# Point mutations in a nanobody designed against a BLUF domain-containing protein

The nanobody covers a surface formed by a helix, the loop after it and the adjoining strand of a BLUF domain-containing protein from Comamonas odontotermitis. Every structure and binding outcome described here comes from computation, not from experiment.

Target sequence: MLPPLHCLLYTSQIAPDLDIHQVGQIVKQARELNAIQGITGMLVFDGERFAQYVEGPAEAISPLATKLAVDARHRHFNPLLKQQLAGERRFASWAMGYSDSDMDALDIEALSSMESGRALEYFCTATTAIDSL

Starting nanobody: QVQLQESGGGLVQPGGSLRLSCAASGRIFSNYYMSWFRQAPGKEREFVAVAKRANNIEFYADSVQGRFTVSRDDAKNTVYLQMNSLKPEDTAVYYCAIGRGVGRAEDYEYWGQGTQVTVSS

In silico complex, binder last:
């Protein structure tokens, strides 16, 4: 009996004083730590808002969720889904992508108002069109 | 306008329990969060626990995880904080707040007046 995986899907807004170079450095550090902790998923940034899905062991996901909730690098942390993952991982690794509003690949504002099941389905479908960085 | 009133604070010995209540007057929309914060003397107000009204998602600060439980009674517009295994470092004024995000006091628009919890021998 393997320990169950957990997942988190949320949206947030970038903090007003955080610049693009700081986002890149945060992503680089997050990629390394997530790999060590067995966290996979995707963070999407659209220039104003973040959306992230992460999955992994409960021992990694629960503390990450708490740290994200109090993290000063974003505002309006809005969890859409936090539960045990029913099946296999949806992502092979952890990556970041950009969603350009002109392309409408992932509408984070619309996502933020969806119910949990619809939000997850939309996120996973929309991110197949987003190049990871 | 929304008004919040906390109750249930008091003096308790280490290892004891208290149950805080926060009654809200007025309408609280499903996209808003009702959260508990606390402020110890000389410290900044810090996040304790939250229950999102729309989807039953709960978050807890690391320092209270496993000891505190948030719950709510939607019919009474009331949120509860069950505090077990209390420690002296839990001594603080506990606030109920309503806002648009989780965990950050800056995201909260409405605050109660607070209820004192003192954990002492």
């Amino acid at each position: 009996m393997l320990p169950p995986l957990h997942c988190l899907l949320y949206t947030s807004q970038i903090a007003p004083d955080l610049d693009i170079h700081q986002v890149g450095q945060i992503v680089k550090q997050a990629r390394e730590l997530n790999a060590i902790q067995g966290i996979t998923g995707m963070l999407v940034f659209d220039g104003e808002r973040f959306a992230q899905y992460v999955e992994g062991p409960a021992e990694a996901i629960s503390p990450l969720a708490t740290k994200l909730a109090v993290d000063a690098r974003h505002r309006h942390f809005n969890p859409l889904l936090k539960q045990q993952l029913a099946g296999e991982r949806r992502f092979a690794s952890w990556a970041m992508g950009y969603s350009d509003s002109d392309m409408d690949a992932l509408d984070i504002e619309a996502l933020s108002s969806m119910e949990s099941g619809r939000a997850l389905e939309y996120f996973c479908t929309a991110t197949t069109a987003i190049d990871s960085l | 306008q929304v008004q919040l009133q906390e109750s249930g604070g008091g003096l308790v010995q280490p290892g004891g329990s208290l149950r805080l209540s926060c009654a809200a007057s007025g309408r609280i929309f499903s996209n808003y969060y009702m959260s508990w914060f606390r402020q110890a003397p000389g410290k900044e107000r810090e996040f304790v626990a939250v229950a999102k009204r729309a989807n039953n998602i709960e978050f807890y600060a690391d320092s209270v995880q496993g000891r505190f439980t948030v719950s709510r009674d939607d019919a009474k517009n009331t949120v509860y904080l069950q505090m077990n295994s209390l420690k002296p470092e839990d001594t603080a004024v506990y606030y109920c707040a309503i806002g648009r995000g989780v965990g950050r006091a800056e995201d909260y628009e409405y605050w109660g007046q607070g209820t004192q919890v003192t954990v002492s021998s």

Residues are numbered sequentially along each chain, not by an antibody scheme. In the starting model, the binder's CDR1 and CDR2 loops meet the target strand from Asn78 to Lys82. CDR2 also reaches the target helix at Ala65 and Ala69, while CDR3 lies over the end of that helix and the loop from Asp71 to Phe77.

Round 1. Lys52→Arg in CDR2 leaves the modelled interaction essentially unchanged. Both side chains hydrogen-bond to target Asn78, but arginine exchanges lysine's bond to the backbone of target Pro79 for one to that of Ser112. The trade appears even, and the starting design remains the running best.

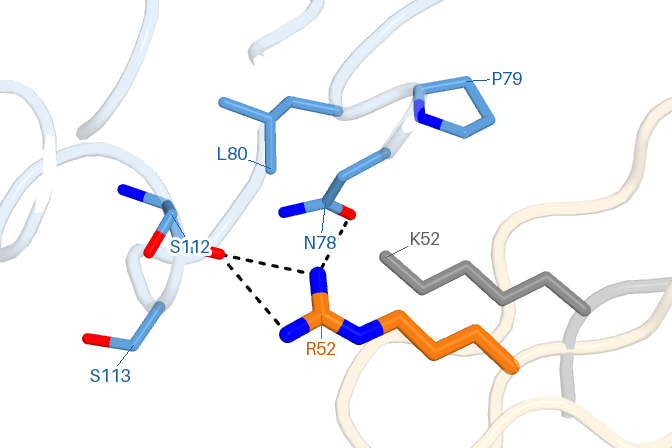
Lys52→Arg is shown with the old side chain in gray, the new one in orange, and target residues including Asn78, Pro79 and Ser112 in blue. These views use one predicted model apiece and draw its polar contacts as dashes; the text goes by what most predictions agree on, which may be fewer bonds.

Round 2. Phe59→Gln in CDR2 underperforms the running best by a wide margin in silico. The phenylalanine bridges helix and strand, touching target Ala65, Ala69, Phe77, Pro79 and Lys82. The mutant cannot be placed reliably, but a polar amide is probably a poor substitute for the ring on this largely nonpolar patch.

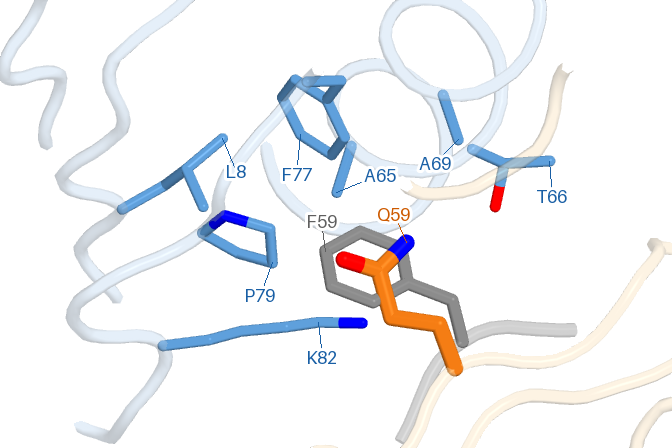
Phe59→Gln is shown with target Ala65, Ala69, Phe77, Pro79 and Lys82.

Round 3. Arg104→Asp in CDR3 is computed to be strongly unfavorable. Arginine rests against target Val70 and Ala72, where the helix gives way to the loop, whereas the mutant yields no dependable binding geometry. Aspartate reverses the charge and removes the long hydrocarbon stem, and either change could matter.

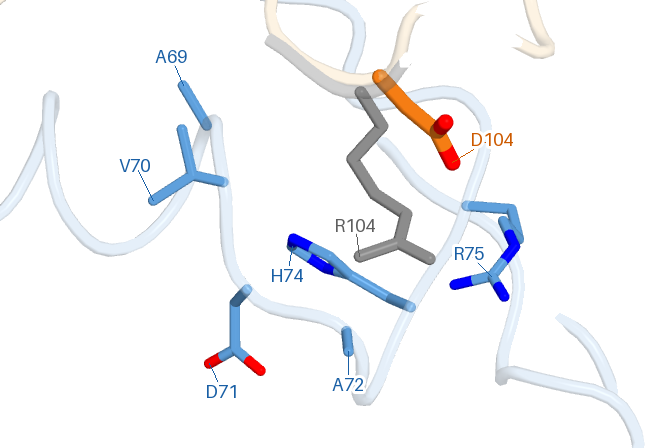
Arg104→Asp appears beside the target stretch that includes Val70, Asp71 and Ala72.

Round 4. With Arg104→Phe, the modelled interaction gets weaker. The mutant's position on the target is again uncertain, so its contacts cannot be compared. Nonpolar character alone seems insufficient to replace arginine against target Val70 and Ala72.

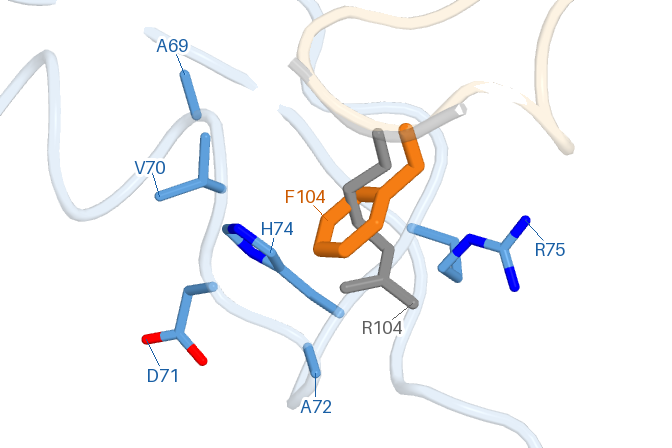
Arg104→Phe is drawn with target Ala69, Val70, Asp71 and Ala72.

Round 5. Tyr33→Phe in CDR1 outperforms the running best in silico and is carried forward. Removing the hydroxyl eliminates a hydrogen bond to target Asn78, and the ring instead lies against Asn78 and Pro79. The bond may have contributed too little to repay the cost of taking the hydroxyl out of water.

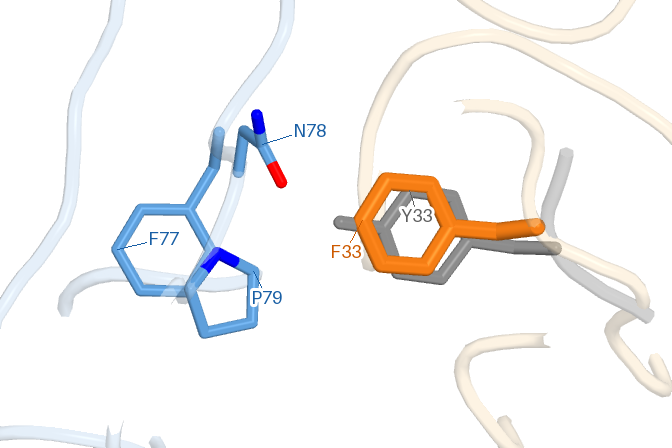
Tyr33→Phe is shown with target Phe77, Asn78 and Pro79.

Round 6. The predicted effect of Arg104→Pro is negative. Proline makes no lasting contact with the target, and its CDR3 neighbors change as well: binder Val102 exchanges target Pro79 for Ala69, and binder Asp107 loses its hydrogen bond to the target His76 backbone. Proline's constrained backbone may reshape the loop, adding to the loss of arginine's packing.

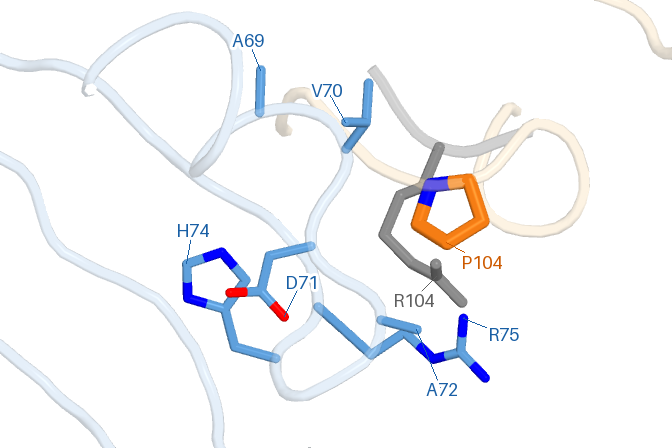
Arg104→Pro appears with target Ala69, Val70, Ala72 and Arg75.

Round 7. With Asp107→Glu in CDR3, the modelled interface improves, and the mutation joins Phe33 in the running best. Glutamate retains the packing and backbone hydrogen bond at target His76, but leans against Arg75 where aspartate formed a salt bridge. Binder Phe33 and Ile57 both lose contact with target Pro79. The extra methylene may fit the target loop more comfortably, though the contacts alone do not explain the gain.

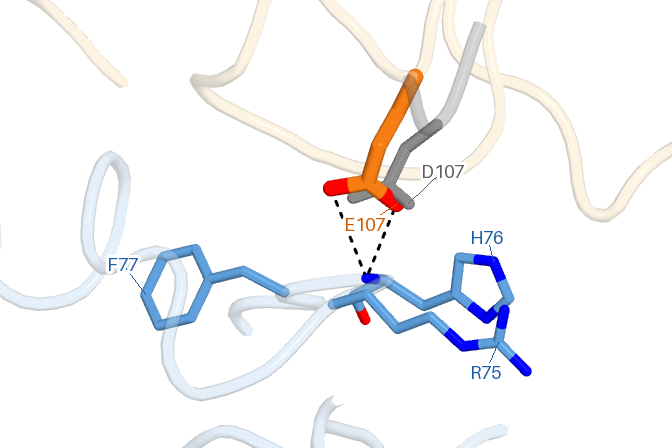
Asp107→Glu is shown with target Arg75, His76 and Phe77.

Round 8. The modelled interface deteriorates sharply with Phe59→Tyr. Tyrosine hydrogen-bonds to the backbone of target Ala65 and Thr66 and still touches Ala65, Ala69 and Lys82, but gives up Phe77 and Pro79. Binder Phe33 regains target Pro79. As with glutamine, added polarity seems ill suited to this site, here perhaps because the hydroxyl draws the ring away from its nonpolar partners.

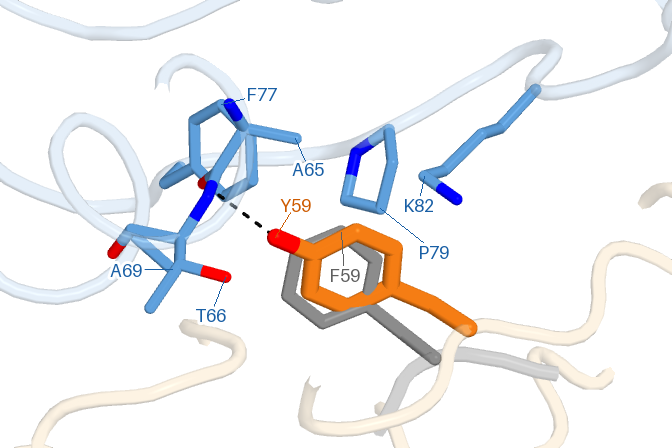
Phe59→Tyr is drawn with target Ala65, Thr66, Phe77 and Pro79.

Round 9. Glu107→Lys has a strongly negative predicted effect. The nanobody adopts a different pose, in which lysine forms a salt bridge with target Asp131 instead of engaging Arg75 and His76. Repulsion from target Arg75 is a plausible cause, since both acidic side chains are accommodated beside it.

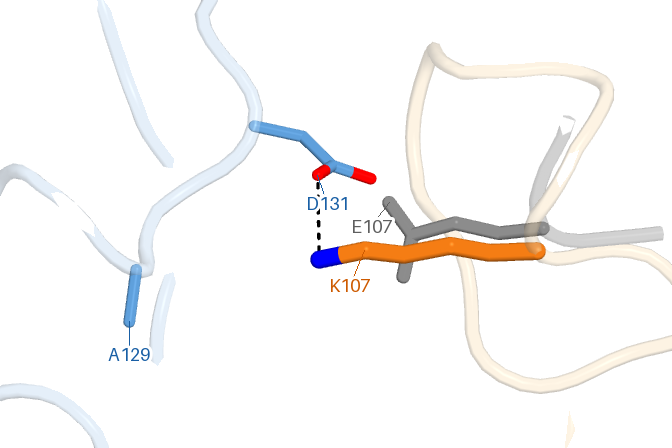
Glu107→Lys is shown with target Ala129 and Asp131, with the old binder superimposed on the new pose.

Round 10. Arg104→Tyr underperforms badly in silico. The ring contacts target Asp71 and Ala72 and hydrogen-bonds to the Ala72 backbone, but leaves Val70. Binder Phe33 and Ile57 recover target Pro79, while binder Arg100 and Glu107 both lose their packing against target His76. Accommodating the ring may therefore loosen the rest of CDR3.

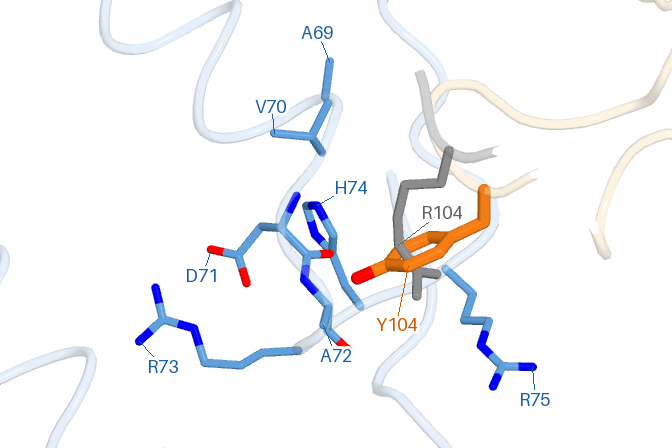
Arg104→Tyr appears with target Val70, Asp71, Ala72 and Arg73.

Round 11. Ile57→Leu in CDR2 is computed to be favorable and enters the running best alongside Phe33 and Glu107. Isoleucine by this stage touches only target Leu80, whereas leucine spans Pro79, Leu80 and Leu81. Moving the branch one carbon farther from the backbone probably lets an equally hydrophobic side chain follow the strand more closely.

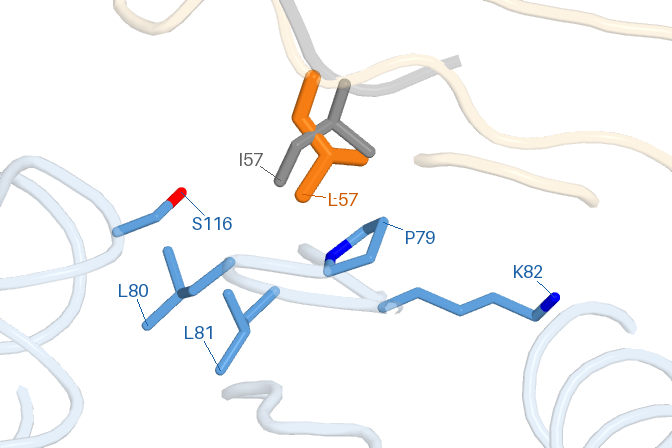
Ile57→Leu is shown with target Pro79, Leu80, Leu81 and Lys82.

Round 12. The modelled interaction gets much weaker with Ile28→Thr in CDR1. Neither residue has a persistent target contact. Elsewhere, binder Gly103 gains a backbone hydrogen bond with target Ala69, but binder Val102 loses its backbone pairing with target Phe77, and binder Asn55 loses its bond to target Ser116. The effect is presumably indirect, perhaps arising from a role for isoleucine in supporting the binding loops.

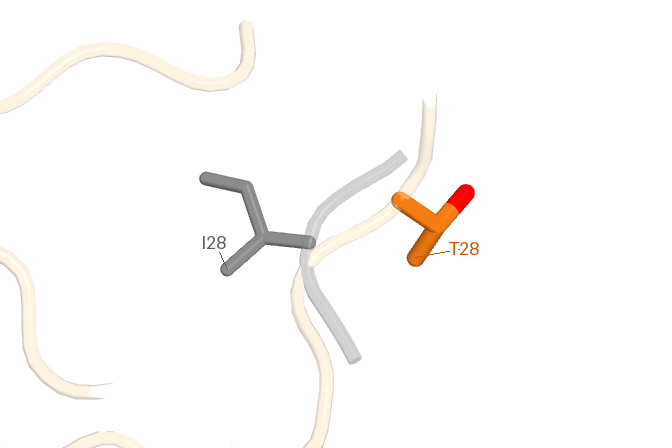
Ile28→Thr is shown with no target residue near enough to be drawn.

Round 13. Glu106→Asp in CDR3 is computed to be roughly neutral and is not retained. Neither side chain engages the target consistently at this stage, which may explain the tolerance. Binder Arg104 gains a hydrogen bond to the target Asp71 backbone without a clear predicted benefit.

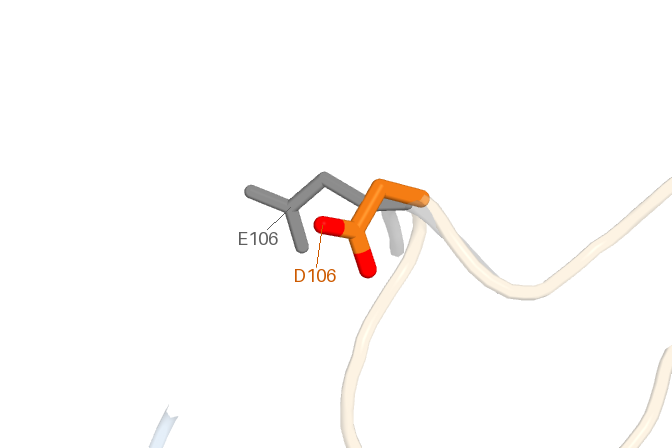
Glu106→Asp appears without target residues, as none lies close enough.

Round 14. With Arg104→Asn, the modelled interface deteriorates. Asparagine only grazes target Ala69, and a new hydrogen bond from binder Glu107 to target His76 does not appear to compensate for leaving Val70 and Ala72. Together with the earlier substitutions, this suggests that the site suits arginine's combination of reach and flexibility, and possibly its charge.

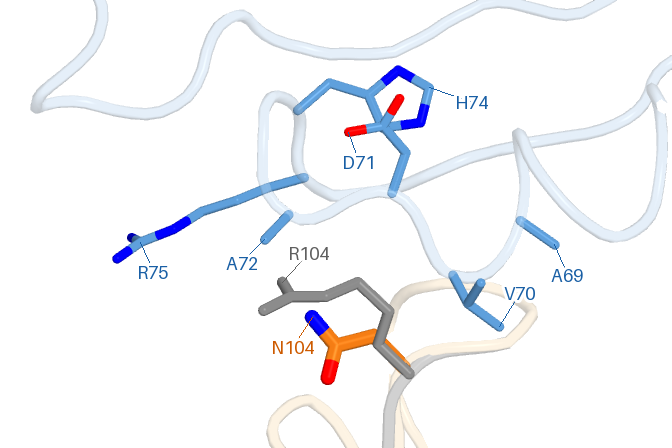
Arg104→Asn is drawn with target Ala69, Val70 and Ala72.

Round 15. The predicted effect of Gly103→Asn in CDR3 is strongly negative. Glycine makes only glancing contact with target Ala69 and Val70, and the mutant gives no trustworthy model of the complex. There may be no room for a side chain so near the helix, or the loop may need glycine's backbone freedom.

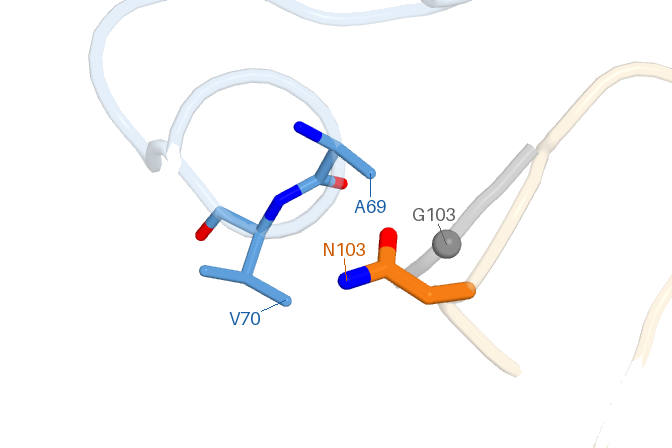
Gly103→Asn is shown with target Ala69 and Val70.

The best design overall combines Tyr33→Phe, Ile57→Leu and Asp107→Glu. It far outperforms the starting nanobody in silico, and its interface is predicted with moderate confidence.

Final nanobody: QVQLQESGGGLVQPGGSLRLSCAASGRIFSNYFMSWFRQAPGKEREFVAVAKRANNLEFYADSVQGRFTVSRDDAKNTVYLQMNSLKPEDTAVYYCAIGRGVGRAEEYEYWGQGTQVTVSS

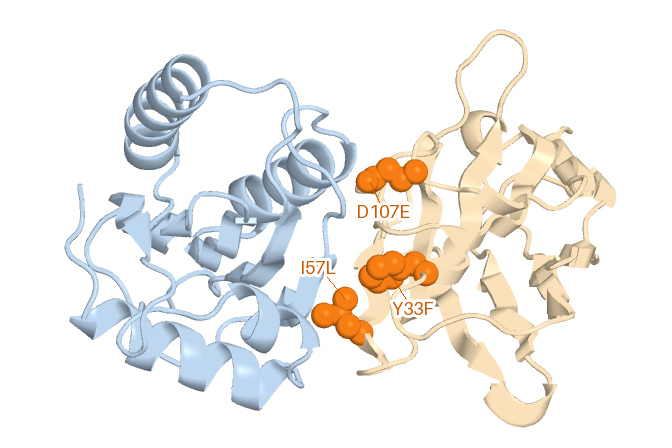
The final complex is shown with the target in pale blue, the binder in pale orange and the mutated side chains as orange spheres.

Against this target, the predictions favor nonpolar packing across the strand and helix. Binder Phe59 bridges the two, Leu57 follows target Pro79 to Leu81, and Phe33 rests on target Asn78, with phenylalanine preferred to tyrosine at both aromatic positions. Hydrogen bonds accompany this packing: lysine or arginine at binder position 52 reaches target Asn78, while binder Asn55 and framework Asp62, both untested, reach target Ser116 and Ser62, respectively.

In CDR3, the models favor arginine at 104 against target Val70 and Ala72, glycine at 103, and an acidic residue at 107, preferably glutamate, beside target Arg75 and His76. The best model also preserves the backbone pairing of binder Val102 with target Phe77 and the packing of binder Arg100 against target His76. The predictions argue against polar groups at binder position 59, a positive charge at 107, and short or aromatic residues at 104. They also favor retaining binder Ile28, even though it has no steady contact with the target.